A glycine on one helix of phosphinothricin acetyltransferase, our target, leaves an opening where a side chain would normally stand. Alanines continue this low surface along the helix, a strand runs beside it, and arginines line the edges. A 67-residue minibinder is modelled against this site.

The target sequence is: MEQDKAIVIRPSRETDVDAMLAIYRRHIRRGIEDGVDDSDTPQPDDLRERRKNLKNRRFPHVVAIKGGVVVGYAYVVLFRKRPAYRYTVKHSIYVHHDHIGQGVGSLLMRGLIDACAAAGFRQMIGYIDADNVASLALHERFGFARVGLLPGVAYRYGRWADSVMVQRSLGSGTTTAPPPPALSTR

The starting binder sequence is: EEDFTEKERSAAYEMMLALVFATHFGQPEGKSIDEVRAEFAEAVPPRLAAYIARQFKERGLDTSILQ

Co-folded model of the target and the binder:
């Protein structure tokens, strides 16, 4: 039965990976078509193993579902592996190209923020292309502050790209000491 | 009192998150909220559920679905 346009967020399942790979491959192919050699980009099988490893370590990994179809996904990794950074994560959010502008990114962001707070993380960082005005505005609406500009930090689609670094707190942020790390280490 | 294995805590944690998301974003795959709540209750011992719900609440999540 065809669902209406309601978008739901849930934790990802193994059965979502093929749809996630399709979303990811579309982004890669667009880069190749623009003359970008993407040989250093993670391979499709890397996404499957990344999901498994993140879920095993209780790092949030979520999907957006519309009409029974995965239309986006999002996850976090540690900002840095050193023990002092165990409460700080960096997000990645991917929206199916046919569903951009439909609120998918907003719902994924809300779900990811909530899941990371529940997991006990205290800071979330994002890197956003400086010319992606819509994403910058979205992050501002979700309480991210722009904390830096990284000129020419990436090479994709045939050119050097600037990134804006954004950050927000999660849960109680820095107002309380963290408990012993139960969710960020094992 | 919270003497549960890491696997048990991890599984319960994800099921609690799924339950909270179901109330916030709606139900995938046609299950009712009552069905999702029942699945949680069958899989997660009450003491573990209370412990994780307390952590979620302390971390700013709405756990009212557990009443």
């Amino acid at each position: 039965m065809e669902q209406d346009k309601a978008i739901v967020i849930r934790p990802s399942r193994e059965t979502d990976v093929d749809a996630m790979l399709a979303i990811y491959r579309r982004h890669i192919r667009r880069g190749i078509e623009d003359g970008v050699d993407d040989s250093d980009t993670p391979q499709p099988d890397d996404l499957r193993e990344r999901r498994k490893n993140l879920k095993n370590r209780r790092f949030p990994h979520v999907v957006a579902i519309k009409g029974g179809v995965v239309v986006g996904y999002a996850y976090v990794v540690l900002f840095r592996k050193r023990p002092a950074y165990r409460y700080t994560v960096k997000h990645s959010i991917y929206v199916h190209h046919d569903h951009i502008g439909q609120g998918v990114g907003s719902l994924l962001m809300r779900g990811l923020i909530d899941a990371c707070a529940a997991a006990g993380f205290r800071q979330m960082i994002g890197y956003i292309d400086a010319d992606n005005v819509a994403s910058l505005a979205l992050h501002e609406r979700f309480g991210f502050a722009r904390v830096g500009l990284l000129p020419g930090v990436a090479y994709r689609y045939g050119r050097w790209a600037d990134s804006v670094m954004v950050q927000r707190s999660l849960g109680s942020g820095t107002t309380t000491a963290p408990p012993p790390p139960a969710l960020s280490t094992r | 009192e919270e003497d549960f294995t890491e696997k048990e805590r991890s599984a319960a944690y994800e099921m609690m998150l799924a339950l909270v998301f179901a109330t916030h974003f709606g139900q995938p795959e046609g299950k009712s909220i009552d069905e999702v709540r029942a699945e949680f209750a069958e899989a997660v011992p009450p003491r573990l559920a209370a412990y994780i719900a307390r952590q979620f609440k302390e971390r700013g999540l709405d756990t009212s679905i557990l009443q």

Every structure and outcome here is computed rather than measured, with each effect judged by comparing predicted interfaces. Each step makes one substitution in the reference, meaning the best binder so far.

At the start, the binder's first helix lays Phe21 and Phe25 over that glycine, the target's Gly111. The following loop reaches the target's strand, while binder Phe56, Arg59 and Leu61 gather around target Ala118.

Does changing phenylalanine 25 to methionine make a better binder than the reference? No, it is predicted to make a far poorer one. The original ring rests against the target's Val8, Ile9, Leu107, Arg110 and Gly111, spanning strand and helix. With methionine, the binder cannot be placed reliably. Methionine is also hydrophobic, so the loss suggests that the ring's broad, rigid shape matters.

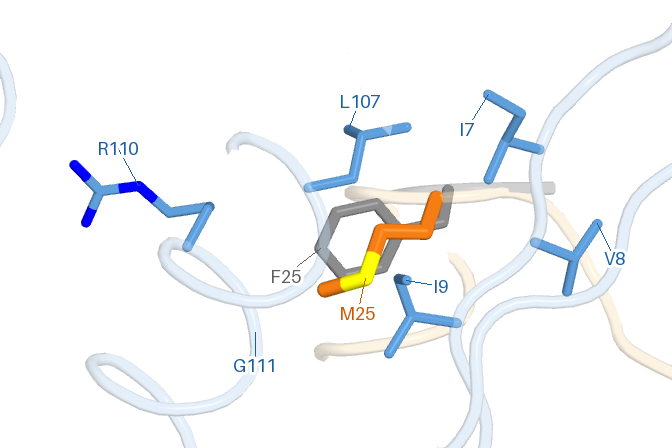
Phenylalanine 25 to methionine, with the old side chain in gray, the new one in orange, and target residues including Val8, Ile9, Leu107 and Gly111 in blue. In every panel, a dashed line is a polar contact in that particular model; a bond that most other predictions lack is treated as absent in the text.

After changing tyrosine 13 to threonine, does binding go down? Yes, predicted binding drops steeply. This tyrosine on the binder's first helix only grazes target Ala118, yet without it the complex becomes uncertain. That contact does not explain so large a loss, although threonine is both smaller and less suited to a helix.

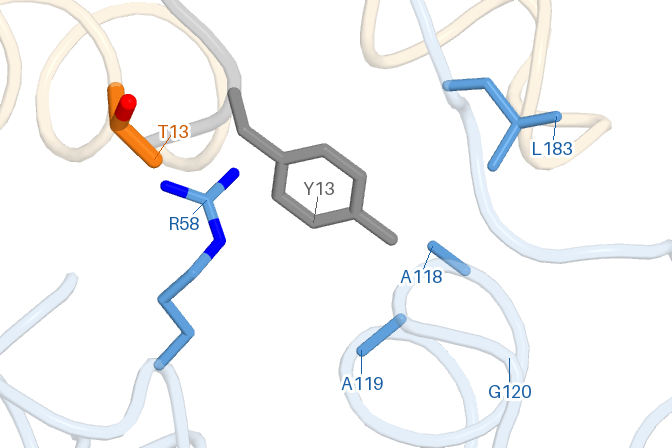
Tyrosine 13 to threonine, beside target Arg58, Ala118 and Ala119.

If phenylalanine 21 to methionine were the only difference from the reference, would binding remain the same? No, it would be expected to decrease greatly. Binder Phe21 lies in the middle of the interface, against target Ile9, Arg10, Pro11 and Gly111, and the methionine variant finds no dependable position. A flat ring probably covers the proline and glycine better than a flexible chain can.

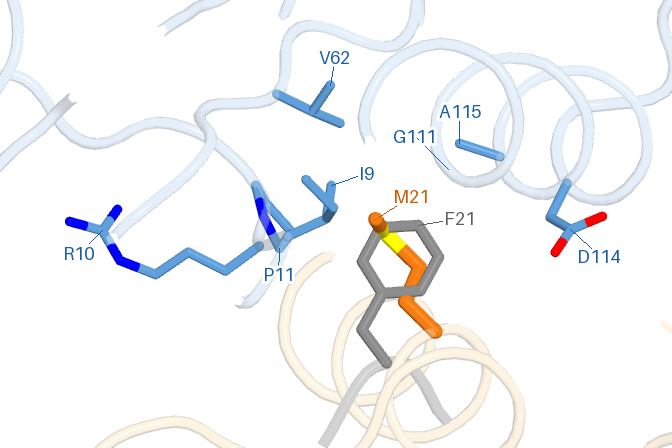
Phenylalanine 21 to methionine, among target Ile9, Arg10, Pro11 and Gly111.

Does serine 10 to tryptophan help or hurt? It hurts badly in the prediction. The small serine on the binder's first helix sits against target Arg58. Tryptophan can stack on arginine in other settings, but here no convincing complex emerges, perhaps because there is too little room for it.

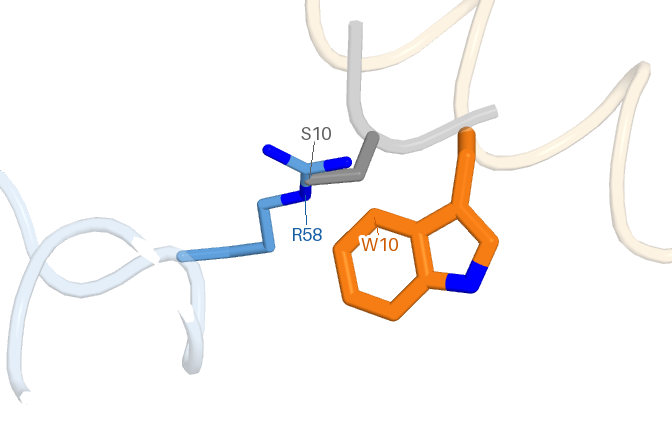
Serine 10 to tryptophan, next to target Arg58.

Does glycine 26 to phenylalanine strengthen binding? No, modelled binding gets much weaker. The glycine sits in the loop just after the binder's first helix and only brushes target Val8. With a ring there, the binder's placement is unclear. Glycine allows backbone turns that other residues resist, so the cost may lie in the shape of the loop.

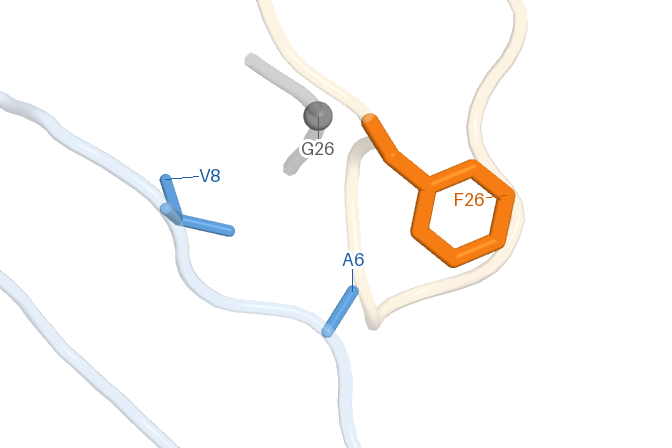
Glycine 26 to phenylalanine, near target Ala6 and Val8.

Can the tyrosine 13 to leucine variant out-bind the reference? No, it is predicted to fall far short. Again a faint contact with target Ala118 gives way to an uncertain complex. Leucine suits helices well, so poor helix formation cannot account for both substitutions here. Tyrosine's ring or hydroxyl may supply something that the starting contacts do not reveal.

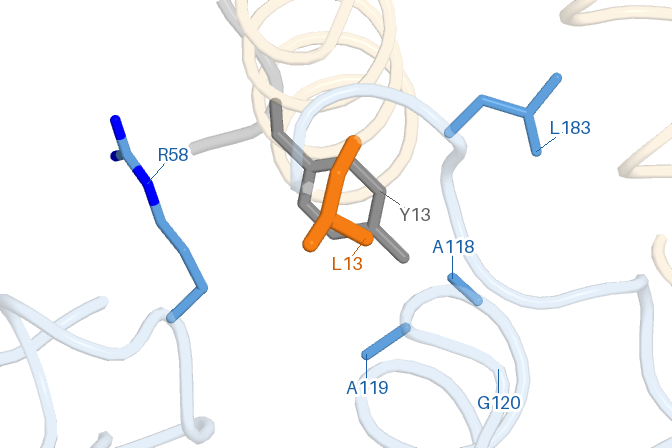
Tyrosine 13 to leucine, beside target Arg58, Ala118 and Ala119.

Is the leucine 61 to tyrosine version a better binder than the reference? No, it is computed to be much poorer. From a loop after the binder's third helix, leucine nestles against target Asp114, Ala117 and Ala118. The tyrosine version has no trustworthy arrangement on the target, possibly because its longer, stiffer side chain fits this shallow surface badly.

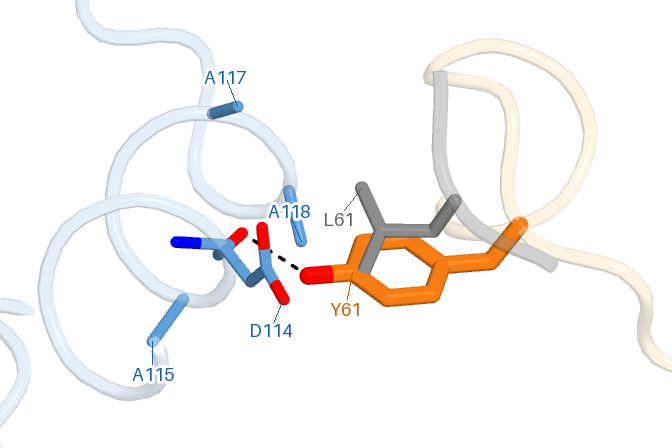
Leucine 61 to tyrosine, facing target Asp114, Ala117 and Ala118.

Does binding fall after changing glutamate 29 to glutamine? Yes, it is predicted to fall, though less than in the earlier steps. This binder loop residue forms a salt bridge with target Arg13. Glutamine keeps roughly the shape but removes the charge, and the binder's position becomes doubtful, suggesting that the attraction is useful.

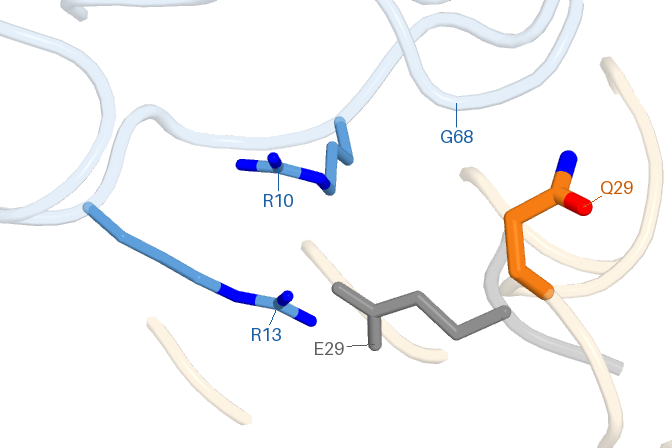
Glutamate 29 to glutamine, near target Arg10 and Arg13.

If only proline 28 to phenylalanine separated a design from the reference, would binding stay the same? No, predicted binding would increase greatly. The proline in the binder's loop touches target Val8 and Arg10, whereas phenylalanine settles on Pro11, and the whole binder shifts. Binder Phe21 now also reaches target Val62 and Ala115, and binder Met16 meets target Ala118.

The shift takes binder Arg9 away from the like charge of target Arg58, while binder Glu14 loses its contact with target Pro11 and its salt bridge to Lys55. The gain may therefore reflect the new seating as much as the ring itself. This design becomes the reference.

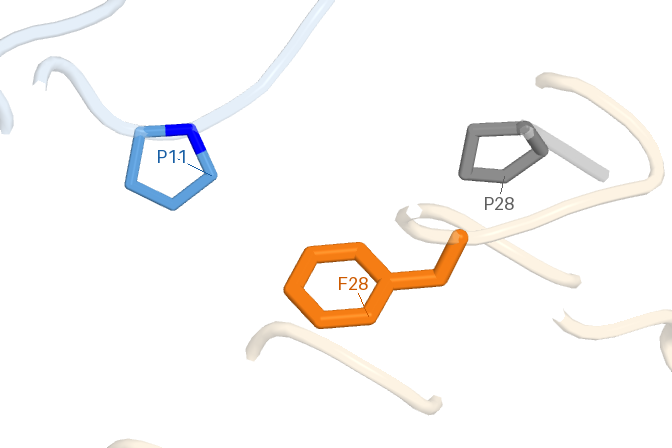
Proline 28 to phenylalanine at target Pro11, with the old binder laid onto the new pose.

Does arginine 59 to tyrosine help or hurt? It hurts predicted binding severely. The arginine, on the binder's third helix, donates a hydrogen bond to the backbone of target Ala118 and lies against Gly120. Tyrosine touches Ala117, Ala118 and Gly120 but lacks that bond. Elsewhere, binder Leu61 loses target Ala117, and binder Glu58 gains a salt bridge to target Arg122. Exposed carbonyls at the end of a helix welcome a positive donor, which may be why the new contacts fail to compensate.

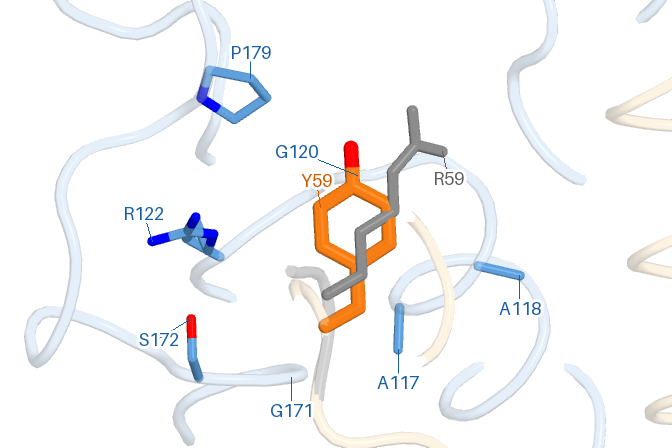
Arginine 59 to tyrosine, by target Ala117, Ala118, Gly120 and Arg122.

Does phenylalanine 25 to glutamine tighten the binder's hold? No, the modelled hold gets weaker. Glutamine touches target Val8 and Ile9 and forms a hydrogen bond to the Ile9 backbone, but gives up Leu107, Arg110 and Gly111. Binder Phe21 also loses target Ala115. As with methionine, a flexible chain seems unable to replace a ring that spans strand and helix.

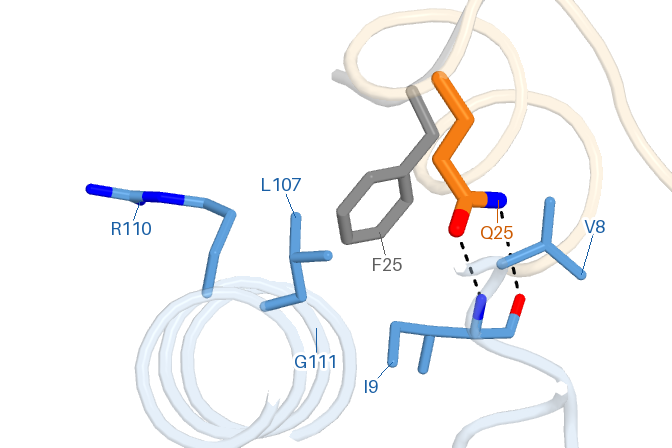
Phenylalanine 25 to glutamine, among target Val8, Ile9, Leu107, Arg110 and Gly111.

Can glutamate 29 to glutamine, made in the shifted binder, outdo the reference? No, it falls short in the prediction. Here glutamate only skims target Pro11 and Arg13, and glutamine skims those and Arg10. These contacts do not explain the loss, although attraction to nearby arginines could act without a steady salt bridge.

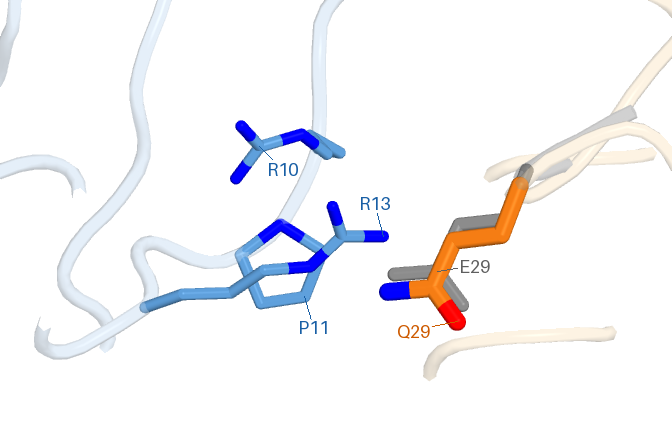
Glutamate 29 to glutamine, beside target Arg10, Pro11 and Arg13.

Does serine 10 to leucine give a better binder? No, it is expected to give a far poorer one. In this reference, the serine forms a hydrogen bond with target Arg58. Leucine's side chain cannot do so, and the binder no longer docks convincingly. Together with the tryptophan result, this points to a position suited to something small and polar.

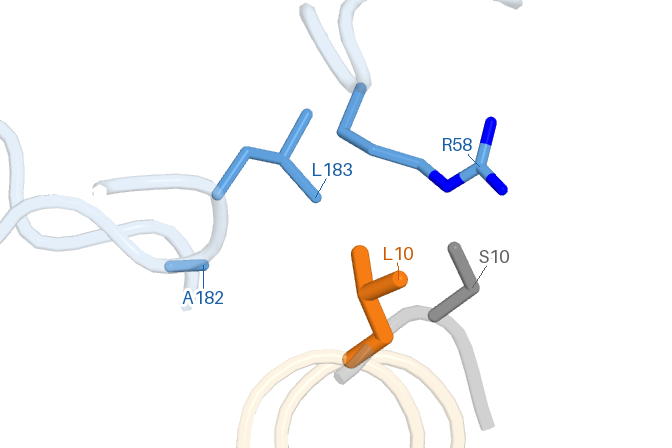
Serine 10 to leucine, near target Arg58, Ala182 and Leu183.

After changing histidine 24 to glycine, does binding go down? No, predicted binding goes up instead. The histidine, late in the binder's first helix, presses against target Arg110 and Asp114, while glycine scarcely reaches Asp114. Since removing contact helps, the histidine may have been crowding these charged residues or shielding them from water. Gly24 joins Phe28 in the new reference.

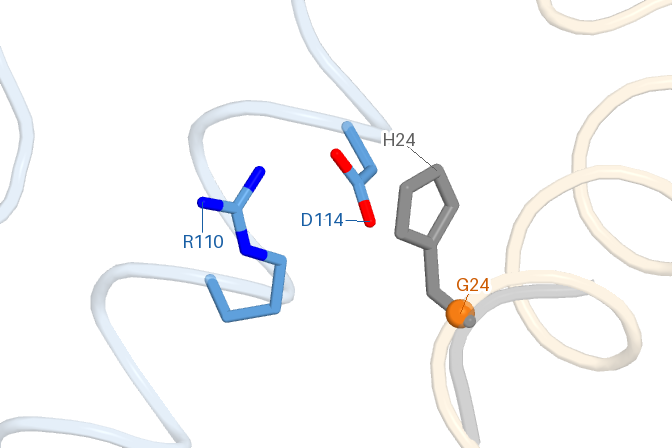
Histidine 24 to glycine, opposite target Arg110 and Asp114.

If glutamate 1 to aspartate were the only difference, would binding remain the same? Yes, it is predicted to stay about level. Neither residue keeps a lasting contact with the target from this tip of the binder, and both carry the same charge. The reference keeps its glutamate.

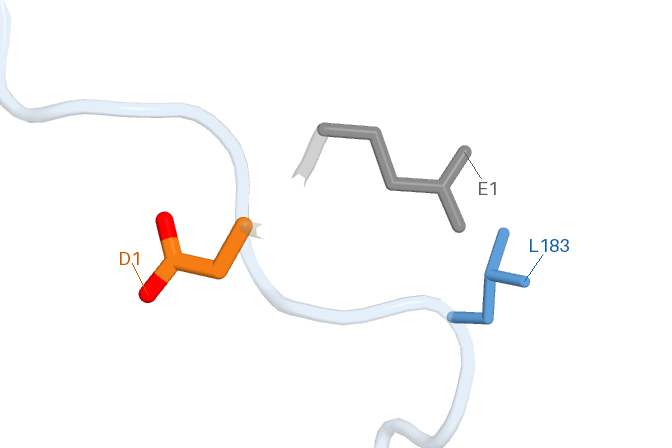
Glutamate 1 to aspartate, shown with target Leu183.

Does phenylalanine 21 to leucine help or hurt? It hurts modelled binding. The ring reaches target Ile9, Arg10, Pro11, Val62, Gly111 and Ala115, while leucine keeps only Pro11 and Gly111. As methionine also suggests, being hydrophobic appears insufficient without the breadth to fill this space.

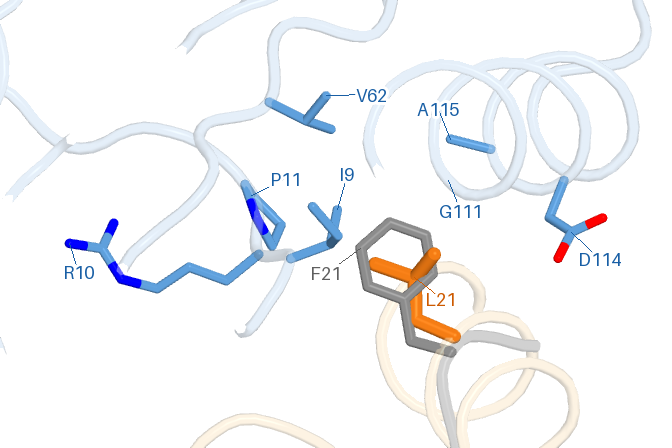
Phenylalanine 21 to leucine, among target Ile9, Pro11, Val62, Gly111 and Ala115.

Does glutamate 29 to glutamine strengthen binding now that the binder carries Gly24? No, computed binding gets weaker. In this reference, glutamate again forms a salt bridge with target Arg13, whereas glutamine makes only glancing contact with Arg10, Pro11 and Arg13. A loss against three different references supports the inference that the negative charge matters.

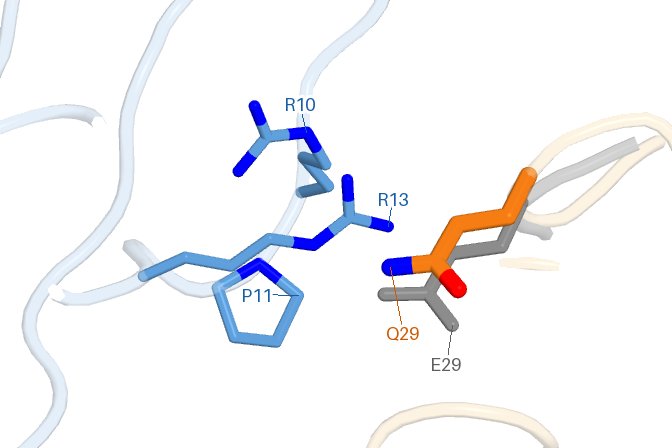
Glutamate 29 to glutamine, alongside target Arg10, Pro11 and Arg13.

The best design overall carries proline 28 to phenylalanine and histidine 24 to glycine. It is predicted to bind far better than the start, and its interface is modelled with confidence.

Its sequence is: EEDFTEKERSAAYEMMLALVFATGFGQFEGKSIDEVRAEFAEAVPPRLAAYIARQFKERGLDTSILQ

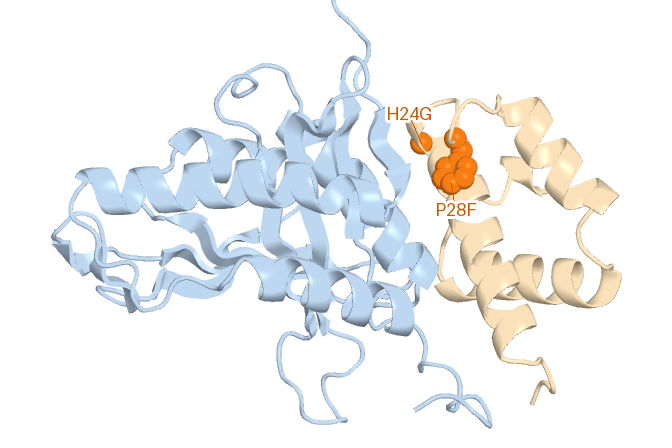
The whole final complex, with the target in pale blue, the binder in pale orange, and the side chains that differ from the start as orange spheres.

For this target, the predictions favor a binder with an aromatic center. Binder Phe21 and Phe25 cover the surface between the target's strand and its Gly111 helix, and Phe28 rests on target Pro11. Smaller hydrophobic side chains follow that helix, with binder Val20 on Asp114, Leu17 on Ala115, and Leu61 on Ala117 and Ala118. Binder Tyr13, which in the final complex lies against target Arg58 and Ala119, is also worth keeping.

Around this center, the predictions favor well-matched polar groups: an arginine at binder position 59 to bond with the backbone of target Ala118, a negative charge at 29 facing target Arg13, and a small polar residue at 10 near target Arg58, which also pairs with binder Glu6. They prefer glycine to histidine at binder position 24. They argue against trading the binder's rings at 13, 21 or 25 for nonaromatic side chains, adding bulk at 10, 26 or 61, and removing the charge at 29 or 59.